# An antibody Fv against a Dyadobacter response regulator receiver domain

The starting design is an antibody Fv whose heavy and light chains lie side by side on its target, a response regulator receiver domain-containing protein from Dyadobacter. Every structure and every change in binding described here is computed, and none has been checked by measurement.

Target sequence: MNNNILLIDDDPDDHEIFEFALGLAYPTATCEHSYNCQDAAEKIKKRLFPLPENIFLDFNMPMMELPKCLFAIHEALGVDHADIVILTGFAKADLPNFNAFGVVKVISKPSTIELLAEEIQDVVGYKARA

Starting design: VH: DVQLQESGPSLVKPSQTLSLTCSVTGDSIKRWNLSWIRKFPGNRLEYMGYVDSDDDTFYNPSLKSRISITRDTSKNQYYLDLNSVTTEDTATYYCANITYPYWGQGTLVTVSA VL: DIVLTQSPATLSVTPGNSVSLSCRASQSVDHALHWYQQKSHESPRLLIKYAKIRLSGIPSRFRGRGRGTRFRLSINSVETEDFGMYFCQQLMQNPTTFGGGTKLEIK

Predicted complex (target, then binder):
Amino acid sequence: MNNNILLIDDDPDDHEIFEFALGLAYPTATCEHSYNCQDAAEKIKKRLFPLPENIFLDFNMPMMELPKCLFAIHEALGVDHADIVILTGFAKADLPNFNAFGVVKVISKPSTIELLAEEIQDVVGYKARA
Amino acid sequence: DVQLQESGPSLVKPSQTLSLTCSVTGDSIKRWNLSWIRKFPGNRLEYMGYVDSDDDTFYNPSLKSRISITRDTSKNQYYLDLNSVTTEDTATYYCANITYPYWGQGTLVTVSA
Amino acid sequence: DIVLTQSPATLSVTPGNSVSLSCRASQSVDHALHWYQQKSHESPRLLIKYAKIRLSGIPSRFRGRGRGTRFRLSINSVETEDFGMYFCQQLMQNPTTFGGGTKLEIK
């Protein structure tokens, strides 16, 4: 299974939590880490690591900035494809629908690492066609 | 190969419910977001709505009281119901996963007495 | 709803010449605009995502540009397979909306 993952999250503790949950869900997966969308887009644009099949984005920004972040990621990917997943501390019912922005799923952050691992497993099992 | 195929009646009488099925092969729809789009005579496109992987829906407000989008993951199918149709609902109907994108071939539905 | 106005409605061109199609939005959509091609009896085909990013398999003669409210799709040296309908789509607001289309036809 090819599990190249990018996590975009401004909180270092969230990166550690995500790595532990990923290890439970897919121990052989690789995860690249970025603290913001600009850094992530630069890494993707330069092809400095295997292109991710899944990009997890911690939604921790004003709603006005999210389209700019998504555009930067899409521009860096160019002709290549990655499934974009939003992680959020808000309940899903309180969020606008992001389907129109090329996001495949919005996940409300679960209360346990085990539940987060289950969400990761549900997403990472899908492979998009380029 | 991922393929989407619309099916259902090509002729529906006014005041009835238009019901279409979108059958997906080549991938599981468990994690999909699926949209319905229609094209009127004269080439105008209208986005009708979607159902996501949590079975949450969005419906175009122009259709909200008349439209229902559902799915059955065990059959790998999506369904469109449009109630109380009129001749103005005559169109080619497409199912699509607009993320990738994947589009069905479209099916022409005529609403006529 | 965000209204997209495409012009011209019809564009007649001799193969080999270049053309430019216009899409104007009623309010800013930033870069959240897609371009589709639709030939007779086919489903829409996404050419350009996010105003300027060409999809895999799309010939380089197709070029998108613009930001905000004014967008253009250029086709350098039109080929016979390029004739058909072209639509823009905004992704900034639900419901996503489409322009009325431009028909590209042989002169």

Binder residues carry H: or L: and are numbered sequentially along each chain; target residues have no prefix. H:Asp52, H:Asp54 and H:Asp56 form salt bridges with Lys92, while H:Asn33 and H:Tyr50 hydrogen-bond to Asn99 and Asn97, respectively. The light chain covers the helical face bearing Phe71, His74 and Glu75. Each candidate is compared with the baseline, the best design up to that point.

## The heavy-chain loops

The first candidate combines H:F58R and H:Y100R. H:Phe58 has no lasting target contact, while H:Tyr100 rests on His81 and hydrogen-bonds to Asp83 and Tyr126. With these swaps, predicted affinity stays about where it was, and the baseline stands. H:Arg58 only grazes Asn97, and H:Arg100 keeps the His81 contact without the hydrogen bonds, which may therefore be dispensable.

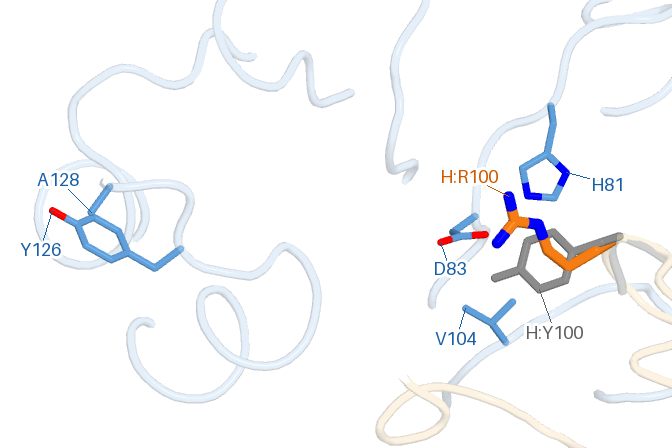
H:Y100R near His81, Asp83 and Tyr126, with the old side chain gray, the new one orange and target residues blue. Here and below, any dashes link polar atoms that lie close in one sampled model; the text follows the consensus of the predictions, so the two can differ.

H:Y100R returns alongside H:R31G. H:Arg31 lies against Asp122 and Val123 and hydrogen-bonds to the Asp122 backbone. The pair is worth a look, because it improves predicted binding, and it becomes the baseline. H:Arg100 now forms a salt bridge with Asp83, H:Asn33 settles against Val104, and H:Ser53 and H:Asp54 gain contacts with Lys105. Removing the long side chain at H:31 may let neighbouring residues approach, though neither swap is tested alone.

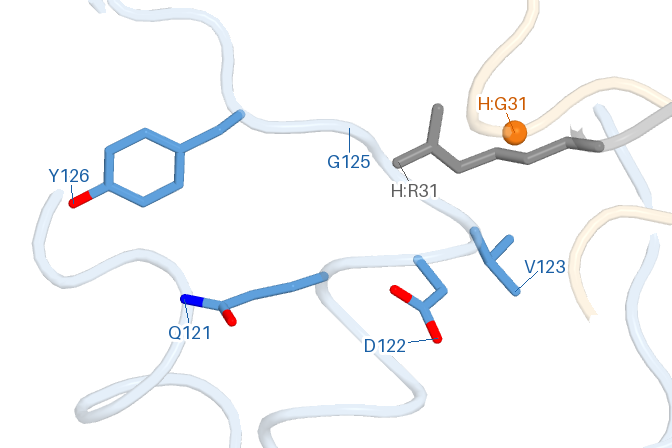
H:R31G near Asp122, Val123 and Tyr126.

Next come H:G31E and H:R100K. The glycine skims Val104, Asp122 and Val123; the arginine engages His81 and Asp83. Per the model, these swaps probably impair recognition. H:Glu31 pairs with Lys105 and H:Lys100 retains Asp83, but the His81 contact and the recent gains at Val104 and Lys105 disappear. A new salt bridge seemingly does not repay a looser fit around it.

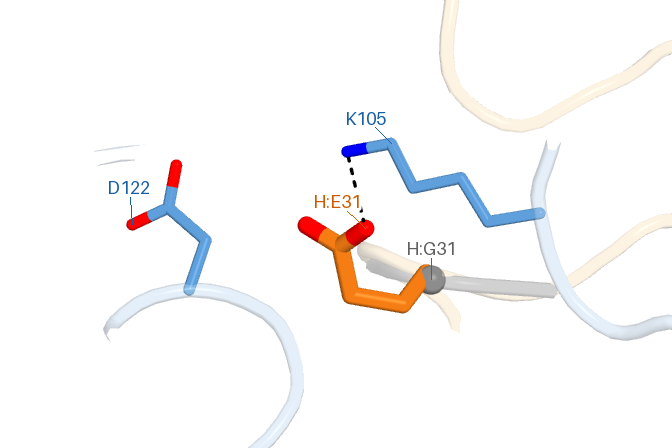
H:G31E near Lys105 and Asp122, with the old binder laid onto the new pose.

## Around Phe71 and Lys92

One candidate brings together L:H31K, L:L91I and L:N94E. L:His31 touches Phe71, L:Leu91 meets Ala100 and Phe101 (with a backbone hydrogen bond to the latter), and L:Asn94 hydrogen-bonds to Asn97. With these swaps, predicted affinity rises, and all three are carried forward. L:Lys31 keeps Phe71 and adds a salt bridge to Glu75; the other two stay in contact but shed their hydrogen bonds. The Fv also repositions, bringing H:Thr99 onto Ala100 and H:Asp54 away from the like-charged Glu119. Better charge matching plausibly contributes.

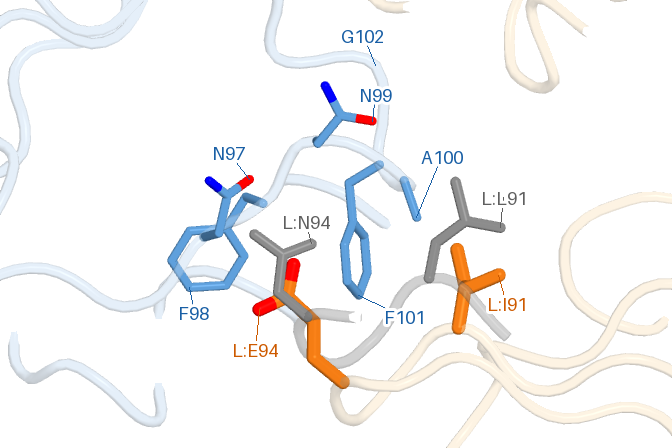
L:L91I and L:N94E near Asn97, Ala100 and Phe101.

H:S53G and H:D54N replace a serine that hydrogen-bonds to the Val104 backbone and an aspartate that bridges to Lys92 and Lys105. The pair is instructive, because it impairs predicted binding. Both new residues find backbone hydrogen bonds, to Val104 and Val106 respectively, and H:Lys30 pairs with Asp122. Neutral asparagine, however, cannot balance the lysines' charge, a likely cost.

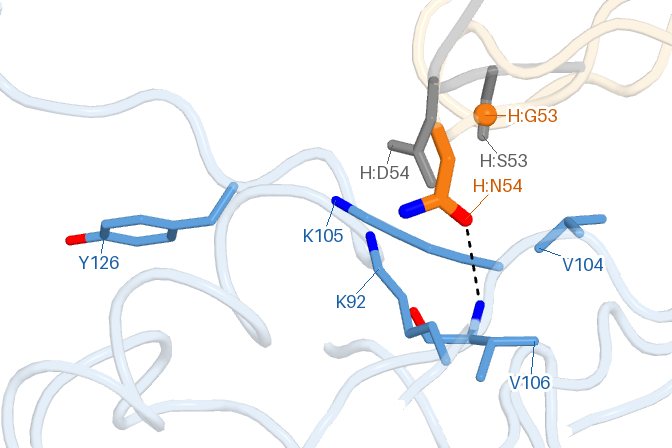
H:D54N and H:S53G near Lys92, Val104, Lys105 and Val106.

L:Y50K comes with L:I53E. L:Tyr50 nestles among Phe71, His74 and Phe101, hydrogen-bonding to His74, while L:Ile53 lies against Glu75 and Gly78. Per the model, the swaps probably impair recognition severely. No reliable placement of the Fv emerges, so new contacts cannot be read. Losing the aromatic ring and setting an acid beside Glu75 are both plausible causes.

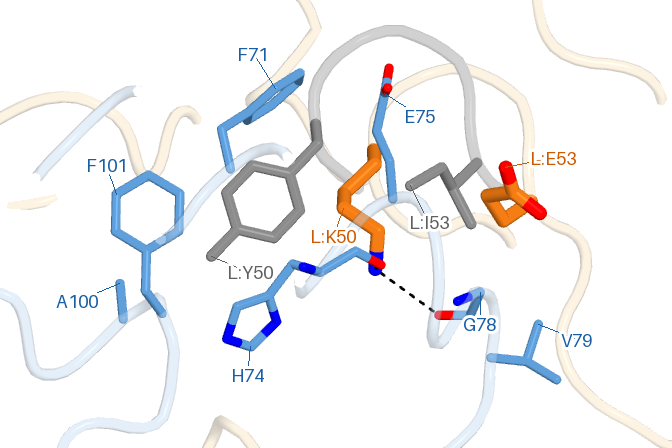
L:Y50K and L:I53E near Phe71, His74, Glu75 and Phe101.

H:D56Y and L:D30I replace aspartates that, respectively, bridge to Lys92 and touch Phe71. With them, computed affinity falls. L:Ile30 still touches Phe71, but H:Tyr56 merely brushes Asn97, which suggests that the missing charge pair is responsible.

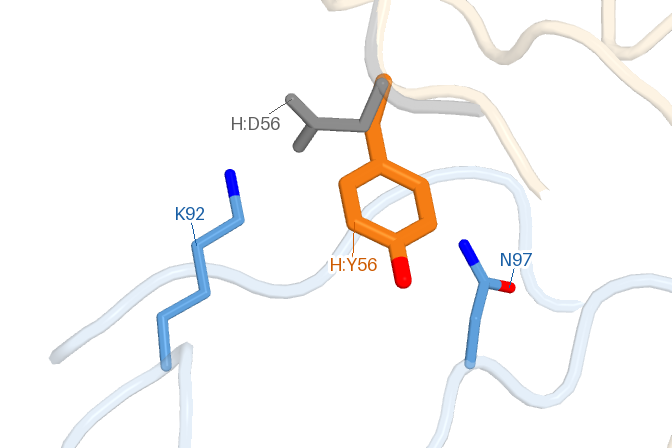
H:D56Y near Lys92 and Asn97.

H:D54H and L:I53M alter the aspartate serving Lys92 and Lys105 and the isoleucine beside Glu75 and Gly78. They deserve attention, because they sharply impair predicted binding. The modelled complex is too uncertain to interpret, although histidine, like asparagine, lacks the negative charge those lysines appear to favor.

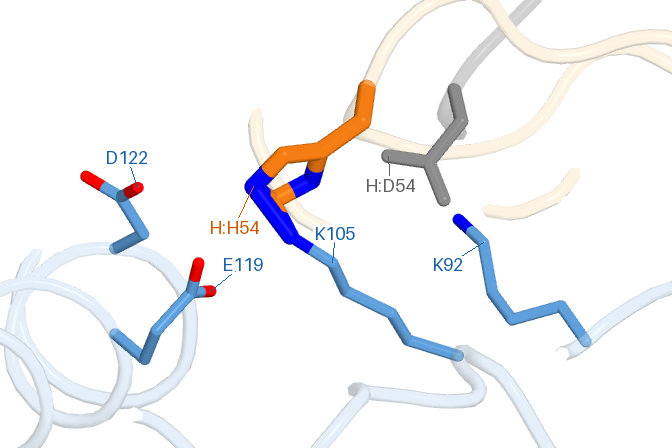
H:D54H near Lys92, Lys105, Glu119 and Asp122.

## CDR-H1, CDR-L1 and CDR-L2

H:S28L changes a residue with no persistent contact, while its companion H:N33R changes one that hydrogen-bonds to Asn99 and the Val103 backbone. Per the model, recognition probably suffers greatly. H:Leu28 just reaches Tyr126 and H:Arg33 preserves the asparagine's contacts, but the Fv moves. H:Tyr50 loses Asn97, H:Ser53 loses its Val104 hydrogen bond, and H:Asp54 ends up near the acidic Glu119 and Asp122. Arginine may simply be too long here.

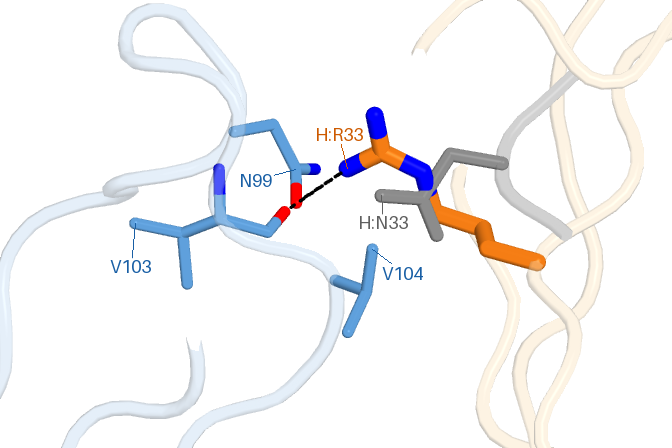
H:N33R near Asn99, Val103 and Val104.

H:D27Y accompanies L:K31F. In this baseline H:Asp27 holds no regular contact, whereas L:Lys31 engages Phe71 and Glu75. With these swaps, predicted affinity falls steeply. H:Tyr27 only skims the target's tail. L:Phe31 touches Phe71 but cannot pair with Glu75, and heavy-chain contacts with Ala100, Val103 and Val104 vanish. The lost charge is a likely contributor.

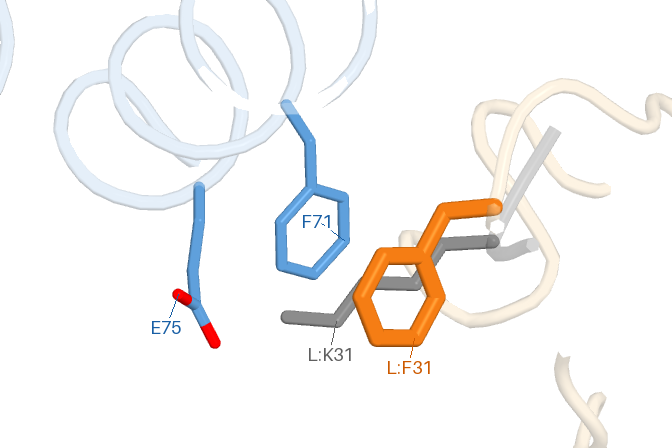
L:K31F near Phe71 and Glu75.

L:V29A and L:Y50T shorten a valine that grazes Phe71 and the tyrosine spanning Phe71, His74 and Phe101. The pair merits a look, because it greatly impairs modelled binding. L:Ala29 has no lasting contact, L:Thr50 reaches only Phe71, and L:Lys52 loses a salt bridge to Glu75. Threonine seems too small to fill this aromatic hollow.

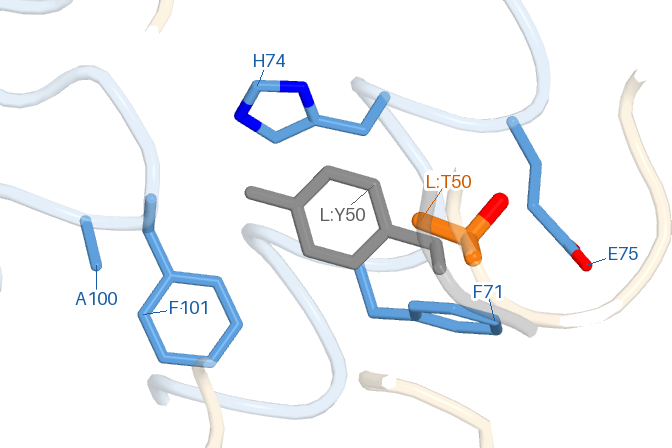
L:Y50T near Phe71, His74 and Phe101.

## CDR-H2 and the light-chain surface

H:S53W, L:I53T and L:L55I arrive together. The serine hydrogen-bonds to the Val104 backbone, the isoleucine meets Glu75 and Gly78, and the leucine brushes Val79. Per the model, they probably impair recognition heavily. H:Trp53 spreads across Val104, Lys105 and Val106, but H:Asp54 loses its Lys105 bridge, and heavy-chain contacts with Ala100 and His81 go. L:Thr53 retains only Gly78, and L:Ile55 holds nothing consistently. The bulky ring may prop the interface open.

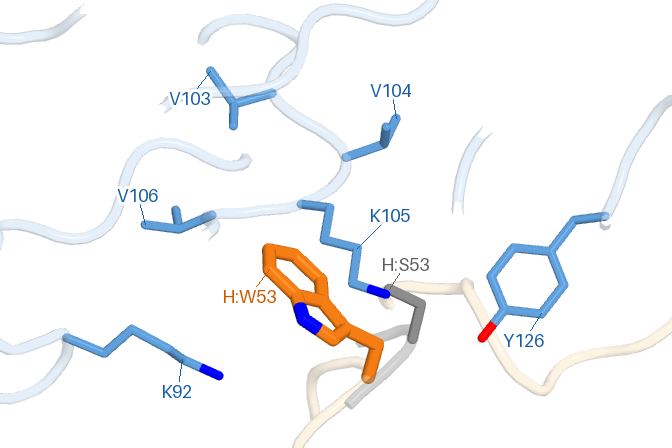
H:S53W near Val104, Lys105 and Val106.

H:S53T changes the same Val104-bonded serine, while L:T96N replaces a residue with no stable contact. With these swaps, predicted affinity rises, and both enter the baseline. H:Thr53 keeps the hydrogen bond and also rests against Val104 and Tyr126; L:Asn96 lightly touches Ala100. Threonine's extra methyl probably fills spare room without tryptophan's crowding, though its effect is not isolated.

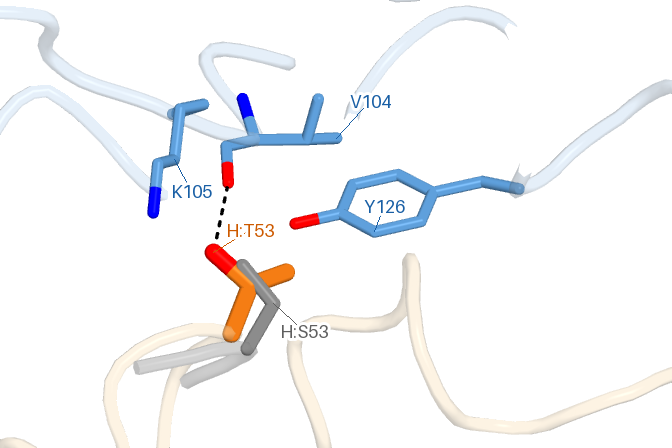
H:S53T near Val104, Lys105 and Tyr126.

H:D56Q and L:K31Q neutralize the residues paired with Lys92 and Glu75, respectively. They are worth examining, because they strongly impair predicted binding. H:Gln56 only grazes Lys92, and L:Gln31 keeps just Phe71. H:Ile98 gains contact with Ala100, but H:Thr53 slips off Tyr126. Polarity alone apparently cannot substitute for charge.

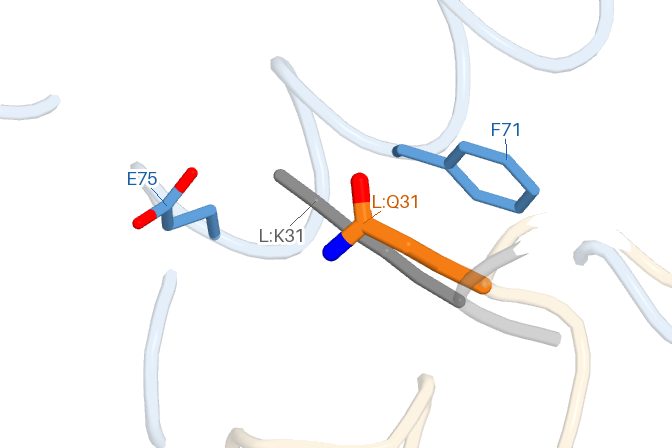
L:K31Q near Phe71 and Glu75.

H:D52E lengthens an acid that bridges to Lys92, and L:K49Y replaces a framework lysine hydrogen-bonded to the Gly78 backbone. Per the model, recognition probably deteriorates sharply. There is no trustworthy arrangement of the complex, so contacts cannot show whether the longer acid, the new ring or both are responsible.

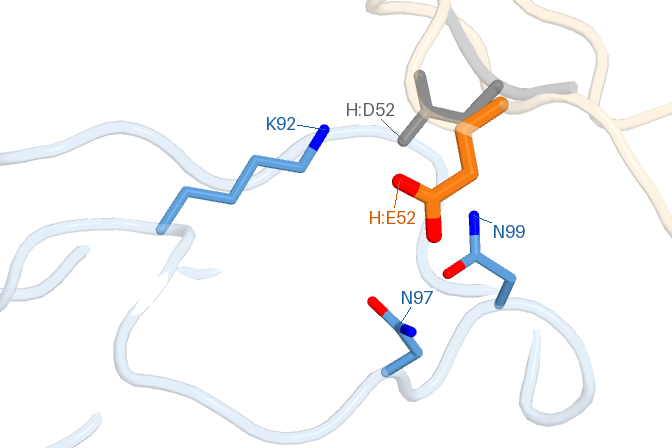
H:D52E near Lys92, Asn97 and Asn99, with the variant laid onto the earlier design's pose.

H:I98M and L:K31M replace an isoleucine that brushes Ala100 and the lysine engaging Phe71 and Glu75. With them, computed affinity falls a long way. H:Met98 holds no lasting contact, and L:Met31 keeps Phe71 without the salt bridge. L:Tyr50 gains a hydrogen bond to the Ala100 backbone, but H:Thr53 loses Val104. Methionine resembles lysine in shape, which again points to charge.

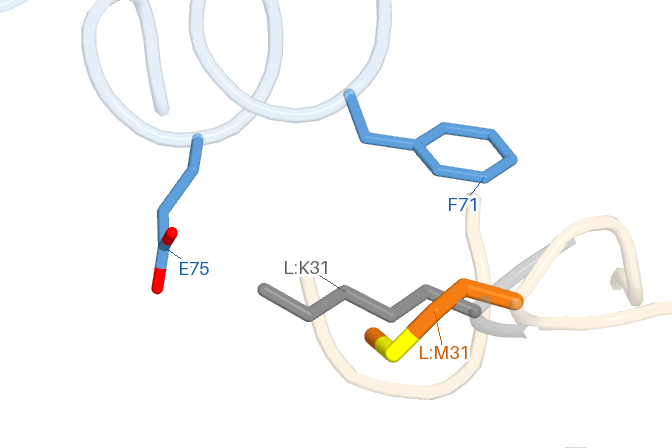
L:K31M near Phe71 and Glu75.

## The whole interface

The best design carries H:R31G, H:S53T, H:Y100R, L:H31K, L:L91I, L:N94E and L:T96N. It is predicted to bind far better than the start, with a confidently modelled interface.

Final design: VH: DVQLQESGPSLVKPSQTLSLTCSVTGDSIKGWNLSWIRKFPGNRLEYMGYVDTDDDTFYNPSLKSRISITRDTSKNQYYLDLNSVTTEDTATYYCANITRPYWGQGTLVTVSA VL: DIVLTQSPATLSVTPGNSVSLSCRASQSVDKALHWYQQKSHESPRLLIKYAKIRLSGIPSRFRGRGRGTRFRLSINSVETEDFGMYFCQQIMQEPNTFGGGTKLEIK

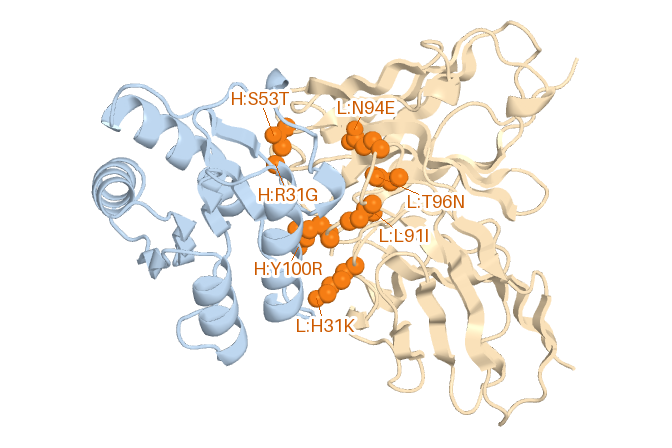
The final complex, with the target pale blue, the binder pale orange and side chains that differ from the start as orange spheres.

Because the swaps came in groups, single-position preferences are inferences. The predictions favor aspartates at H:52, H:54 and H:56, facing Lys92 and, for H:54, Lys105. On the helical face, they favor tyrosine at L:50 among Phe71, His74 and Phe101, with isoleucine at L:53 and lysine at L:49 alongside. Lysine suits L:31, where its carbon chain can meet Phe71 while its charge pairs with Glu75.

Near Val103 and Val104, compact residues fare best: glycine at H:31, asparagine at H:33 and threonine at H:53. Arginine at H:100 is accommodated against His81, although in the final model it lies near the like-charged Lys127 and shows no Asp83 bridge.

The predictions disfavor neutralizing the salt bridges, giving up the L:50 ring, and forcing bulk into H:33 or H:53. They favor side chains that match the local charge and fit without displacing their neighbours.